# Fitting a nanobody to a winged helix-turn-helix regulator

How do you cover a greasy patch of protein when charged side chains stand all around it? That is the problem posed by our target, a winged helix-turn-helix transcriptional regulator from Sphingomonas. Its site mixes leucines and a methionine with arginines, a lysine and an aspartate, and polar groups that lose their water need new partners.

All the structures and outcomes we will discuss are computed, and none has been measured.

Here is the target: MTPPHTAASFGAALRRLIDHLDSALEQAYREDGLDFRPRYTPVVRALMDDGPQTLTMLAERIGVSHSATSQTVSQMKLAGLVVVTPGEDDARQRVVALSRLAKAMQPRLEEHWRAARVATAALDTETGGVLVEVINRANAALARRSMGDRLADVRRPTASRTSNRTPAA

And here is our starting nanobody: QVQLQESGGGLVQAGGSLRLSCAASGYTFSELNYGWYRQAPGKEREFVAAIFRSGSPFYADSVKGRFTISRDNAKNTVYLQMNSLKPEDTAVYYCAAYGVVRGVAGEYWGQGTQVTVSS

In silico complex, binder last:
Amino acid sequence: MTPPHTAASFGAALRRLIDHLDSALEQAYREDGLDFRPRYTPVVRALMDDGPQTLTMLAERIGVSHSATSQTVSQMKLAGLVVVTPGEDDARQRVVALSRLAKAMQPRLEEHWRAARVATAALDTETGGVLVEVINRANAALARRSMGDRLADVRRPTASRTSNRTPAA
Amino acid sequence: QVQLQESGGGLVQAGGSLRLSCAASGYTFSELNYGWYRQAPGKEREFVAAIFRSGSPFYADSVKGRFTISRDNAKNTVYLQMNSLKPEDTAVYYCAAYGVVRGVAGEYWGQGTQVTVSS
């Protein structure tokens, strides 16, 4: 038996949960003959909702780093899911849009996303019914006061930890 | 630089069959995804079928069971076998390629071939 001290940290537990969900979706896409990965979903949704936009706008919309967004877009380029053109006002900026292939896949992708949403809701119910709500509250809290600020507070003398009176950082 | 040339269009009676071909040149055929789209007068271009690099096909609901897309990497050609044709299949059919060519991610289109299905 593995000793209890090998229990996953918060980050490791979250990564394991994501891996379970993503592995199932990757298999479902592969079985449906789609050249698609779960990490593409936020980009596709942003482009479906708001149309063509720069890597910077995508990164802000999705809530991840510019470098992570760029890496995802690079994979999507190779898969033929996006087209990239120079910006009208700044030719150094790259505007990302869905290819017609990606748009044609949308009804099939929406079927998979709906099934994932239903399965995730059932999982949430099985585990107490508060999983999504707690995750959303955690993300909102991090938007108001970053994890970086929270880590910095832990490194300071204990007196400064008793009150979070600093305006939003 | 990617050049796509459609052929095989024509006039056919309802219930008939046609086979469209799309010859690709200028780049490594096997690295790209391909598709067929169609455009009737006054309408937007609509998706018909795609075939991924893996060989997996993907169809619009309106053509499932009647059309078959395939690719022949040795001949650099994509085919669309169209059976049980209906008058509503009348359109210009376009071959498309998707992916990265010489570092540029894009969509590449042929000139189109007319398919007319008479009653």

Numbering runs sequentially along each chain, without an antibody scheme. At each step, a script makes one or two swaps in the best design so far.

## CDR3 and its neighbours

We begin with G106L, at a CDR3 glycine that grazes the target's V83. Predicted affinity falls steeply. The model cannot place this variant with confidence, so we can only infer that the loop needs glycine's small size or flexibility.

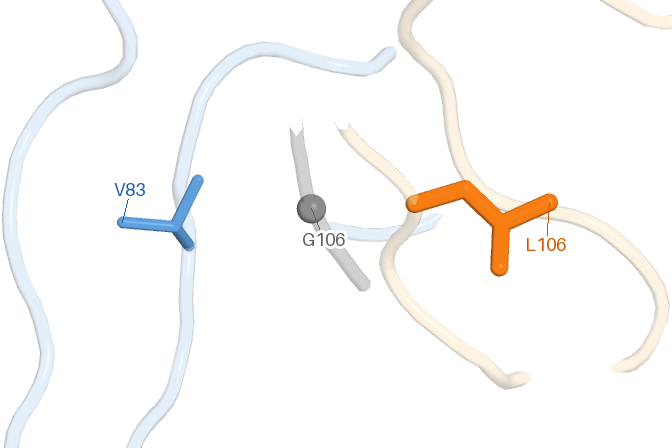
G106L laid onto the earlier pose near target V83, with the old residue gray, the new one orange and the target blue. These views use one predicted model apiece and draw its polar contacts as dashes; the text follows the consensus of the predictions, so the two can differ.

Next come A105F and E107S. A105 rests against the target's K77, while E107 lies along target V83, S99 and R100 and hydrogen bonds to the R100 backbone. The pair is expected to hurt badly. No reliable pose emerges, and either added bulk or lost reach could be responsible.

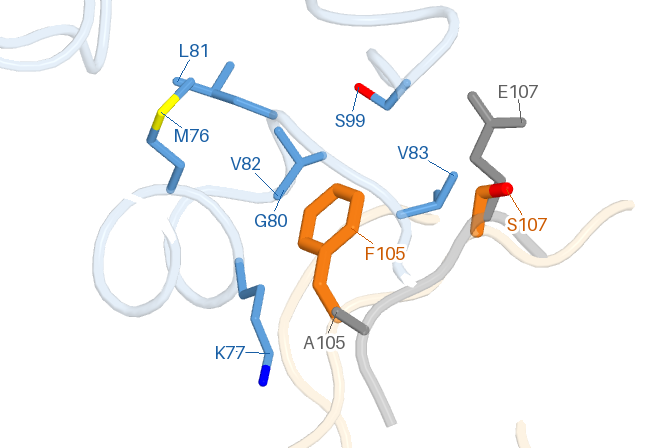
A105F and E107S laid onto the earlier pose, near target K77, V83 and S99.

Now try A105D and E107Q, with the same contacts at stake. By the model, this design is far less likely to bind. An aspartate near the target's K77 sounds attractive, but the complex is too uncertain to show any pairing, and we cannot separate the swaps.

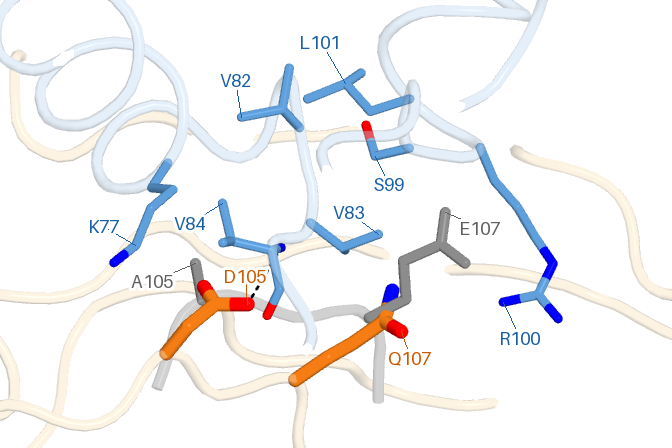
A105D and E107Q with target K77, V83, V84 and R100.

We next combine E107N with F58M, replacing that glutamate and a CDR2 ring that covers target A104, M105 and R108. Predicted affinity falls, though less severely. Again we have no dependable pose; losing the flat ring, the negative charge or both may matter.

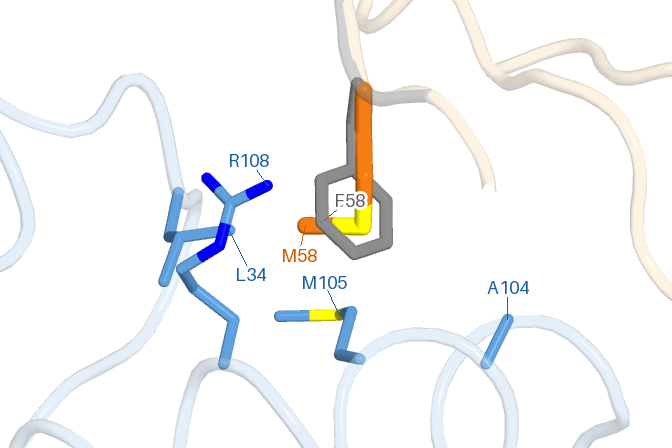
F58M laid onto the earlier pose, with target L34, A104, M105 and R108.

What about G99S? This CDR3 glycine brushes the target's K77, L78 and G80. The swap is predicted to impair binding greatly. With the placement unresolved, a reasonable guess is that even a small side chain crowds the loop or changes its shape.

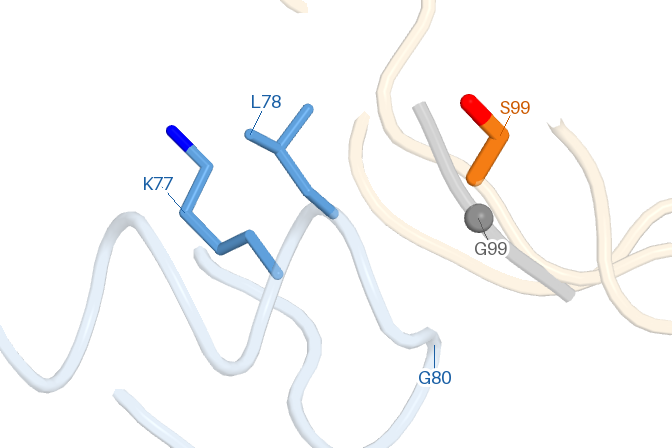
G99S beside target K77, L78 and G80.

Then we take R53H with Y98N. R53 forms a salt bridge with target D35 and a hydrogen bond to the L78 backbone, and Y98 lies over target G80, S99, R100 and L101. Predicted affinity drops sharply. The new contacts are uncertain, but giving up a charge pair and a broad ring together is plausibly costly. Our starting nanobody remains the best design so far.

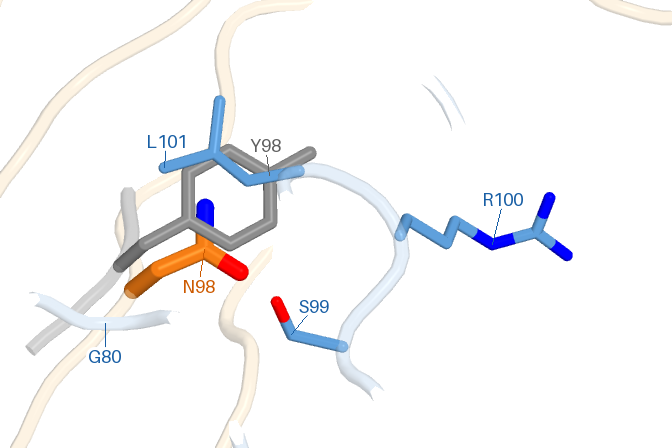
Y98N with target G80, S99, R100 and L101.

## CDR2 and the rim near target R108

Consider Y59L, at a tyrosine that only skims the target's R108. This swap is predicted to improve binding, and we carry it forward. The leucine makes equally little contact, but elsewhere binder D61 gains a salt bridge with R108, and binder A105 gains a backbone-to-backbone hydrogen bond with target V84. Binder Y37 loses its bond to the target's L101 backbone. The benefit seems indirect, perhaps from how the nanobody settles.

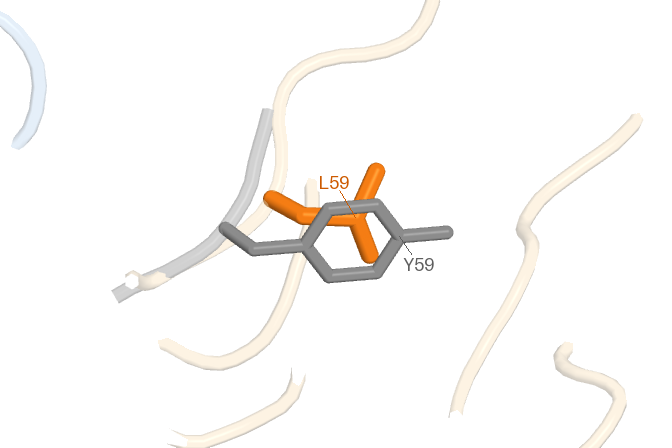
Y59L, with no target residue near enough to draw.

Now we make F52Q and F58W. F52 sits against target L34, D35, L101 and M105, and F58 against target L34, A104, M105 and R108. The result is much less likely to bind, by the model, and has no trustworthy pose. Glutamine may be too polar for this greasy patch, or tryptophan too large.

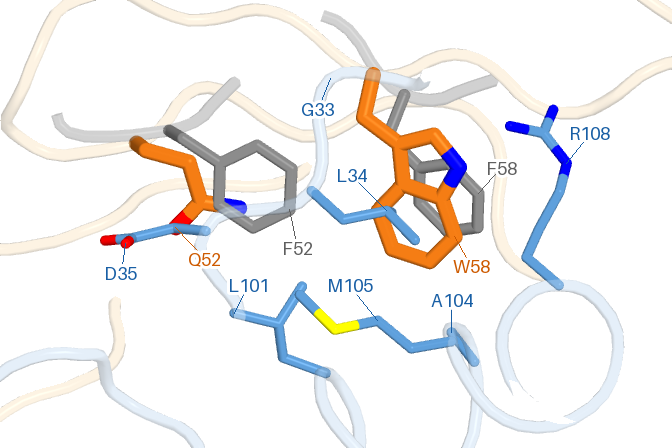
F52Q and F58W among target L34, L101, M105 and R108.

## Around target R100 and L101

This step pairs V100A with E107D. The binder's V100 leans on target K77 and L78, and E107 still meets target V83, S99 and R100. Together they are expected to hurt. Alanine scarcely reaches its neighbours, while aspartate keeps the backbone hydrogen bond and forms a salt bridge with R100, but leaves V83 and S99. The backbone of binder G103 gains a bond to K77, yet binder S56 and F58 lose packing. Perhaps the new polar contacts cannot repay a looser fit.

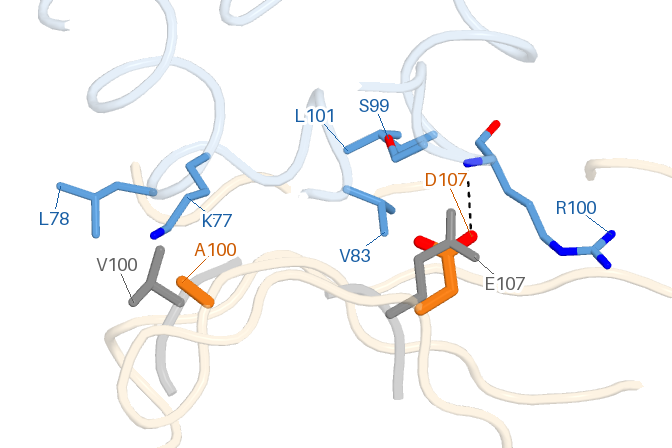
V100A and E107D with target K77, L78, V83 and R100.

Y98F removes just a hydroxyl, from a ring that now touches target G80, R100 and L101. Predicted affinity rises, so this swap joins Y59L. Phenylalanine keeps those partners, suggesting that the ring does the work and the hydroxyl is dispensable. The contacts don't explain the gain, though: binder D61 loses its salt bridge, and binder R45 approaches the like-charged target R100.

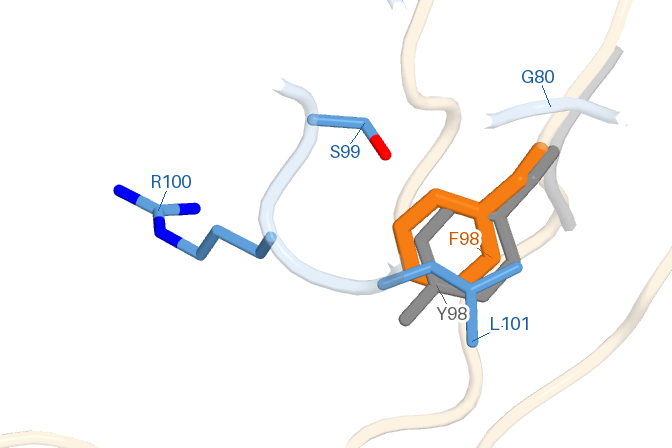
Y98F with target G80, S99, R100 and L101.

Next we try F52V and G99K, at the ring spanning target L34, L101 and M105 and the glycine beside target K77, L78 and G80. They are predicted to impair binding severely, and no pose is convincing. Valine may leave a gap, while lysine may bring unwelcome bulk and positive charge near K77.

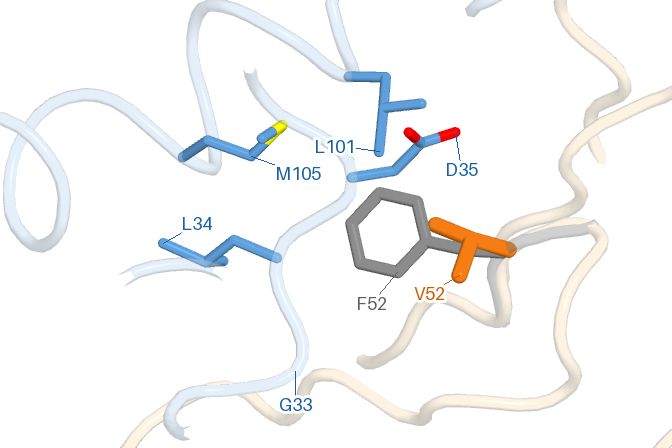
F52V laid onto the earlier pose, with target L34, D35, L101 and M105.

Now E107D returns alongside N33D. N33, in CDR1, hydrogen bonds to the target's A79 backbone and touches L101; E107 has its usual partners. Predicted affinity falls a long way. The nanobody shifts, D33 loses the A79 bond, and D107 retains only a salt bridge with target R100. Binder A50 and F52 find new packing, but Y37 lets go of R100. One suspect is aspartate's inability to donate a hydrogen bond as asparagine does.

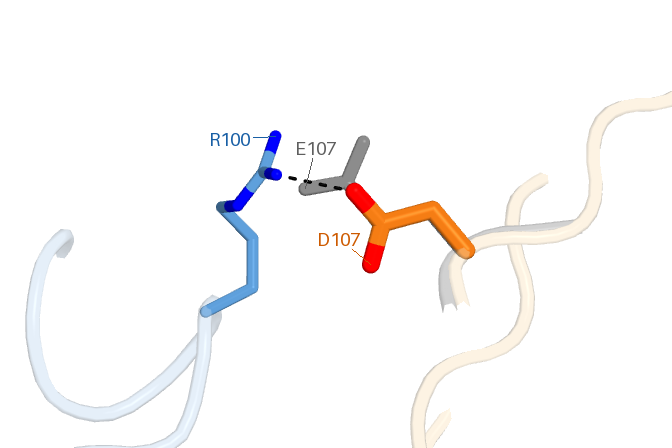
E107D and target R100, with the old binder laid onto the new pose.

A50M lengthens a CDR2 side chain that hardly reaches the target's L101. The model makes this design less likely to bind. Methionine does pack against L101, and binder R45 no longer sits close to target R100, so the contacts don't account for the loss. More contact need not mean a better prediction.

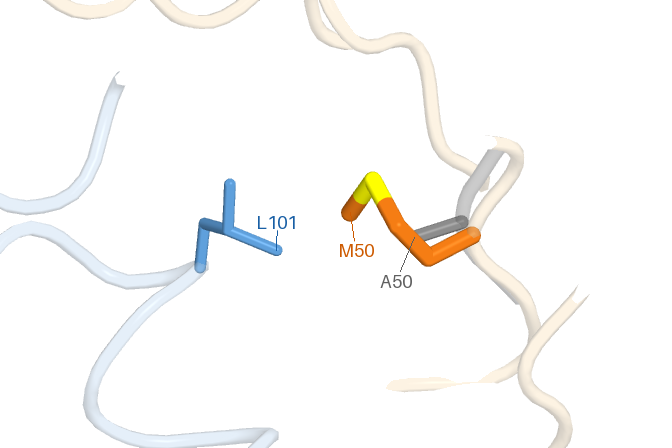
A50M beside target L101.

We turn to S54T with E107D. S54 has no steady partner, while E107 touches target V83, S99 and R100. This combination is expected to help, and both swaps enter the best design so far. T54 grazes target D35, and D107 keeps S99, R100 and the backbone hydrogen bond. Binder R45 trades its like-charge encounter with R100 for a hydrogen bond from its own backbone. That tidier arrangement may be the benefit, but neither swap can take sole credit. The earlier losses with E107D may therefore owe more to its companions.

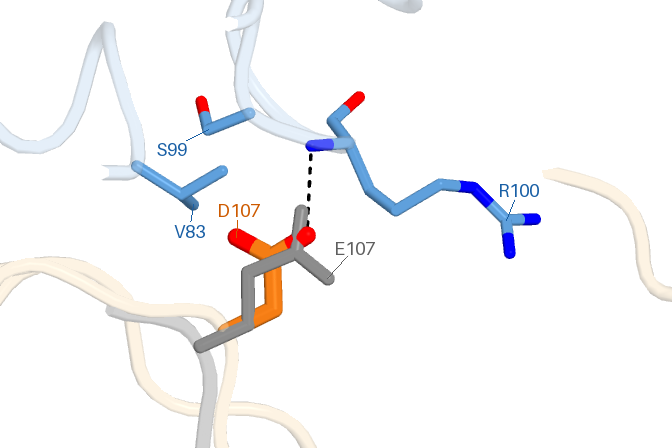
E107D with target V83, S99 and R100.

## Beside the target's loop glycines

Take S56T and F98H. S56 touches target G33, and F98 covers target G80, R100 and L101. Predicted affinity is essentially unchanged, so neither is kept. Threonine still meets G33, and histidine holds G80 and L101 but loses R100, whose backbone also loses its bond to binder Y37. A flat ring at 98 may be enough to preserve much of the fit.

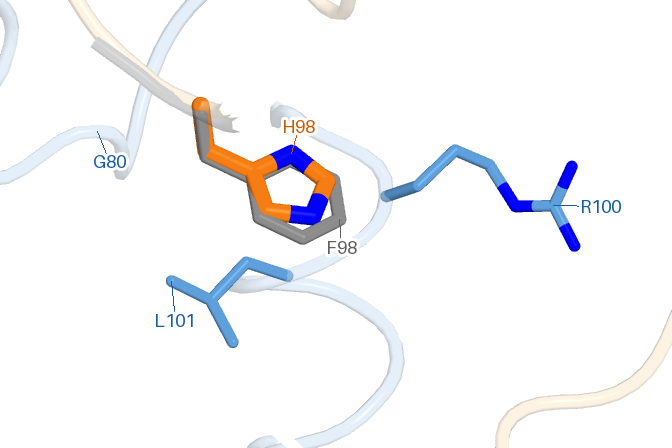
F98H with target G80, R100 and L101.

Here is N33D alone, at the asparagine that bonds to the target's A79 backbone and rests on L101. It is predicted to impair binding greatly. The pose shifts, the A79 bond disappears, and D33 merely brushes target G80 and L101. Binder Y37 and R45 lose their hold on target R100, despite new contacts from A50, F52 and S56. This isolates the swap, and suggests that a carboxylate cannot replace a hydrogen bond donor facing the target's backbone.

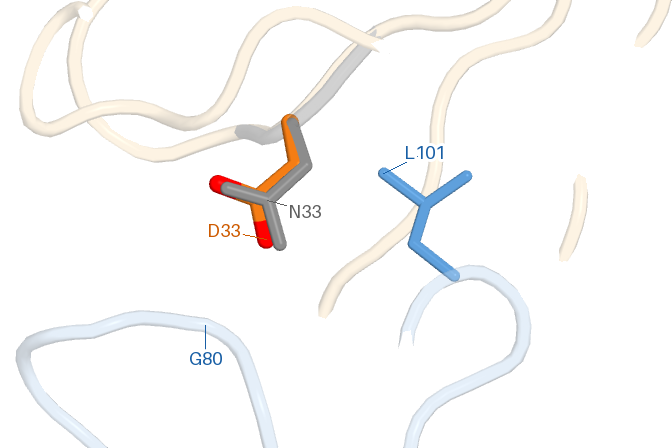
N33D near target G80 and L101, with the old binder laid onto the new pose.

## The whole interface

The best design overall carries S54T, Y59L, Y98F and E107D. By the model, it is far more likely to bind than our starting nanobody, and its interface is predicted with confidence.

Its sequence is: QVQLQESGGGLVQAGGSLRLSCAASGYTFSELNYGWYRQAPGKEREFVAAIFRTGSPFLADSVKGRFTISRDNAKNTVYLQMNSLKPEDTAVYYCAAFGVVRGVAGDYWGQGTQVTVSS

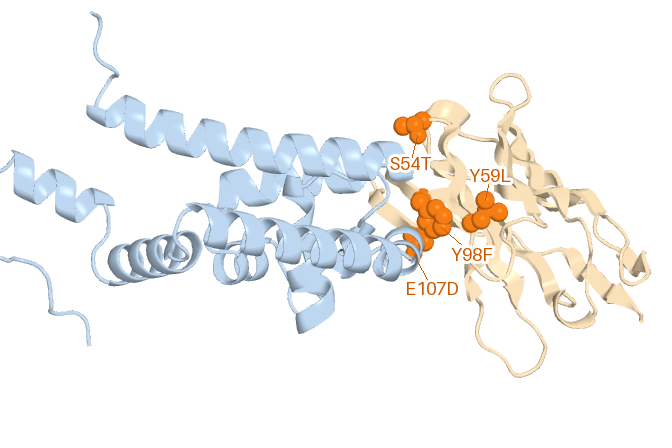
The final complex, with the target pale blue, the binder pale orange and the changed side chains as orange spheres.

So what does this target want? The predictions favor phenylalanines at binder positions 52 and 58 over the patch around target L34 and M105, although those were only changed in pairs. They favor a ring at 98, with phenylalanine ahead of tyrosine, and a neutral hydrogen bond donor at 33. The favored design also keeps R53 paired with target D35, V100 against target K77 and L78, and Y37, W109 and an acidic residue at 107 around target R100.

At the rim, the predictions prefer leucine at binder position 59, and threonine at 54 together with aspartate at 107. They argue against a negative charge at 33, a long side chain at 50, and replacing the glycines at 99 and 106.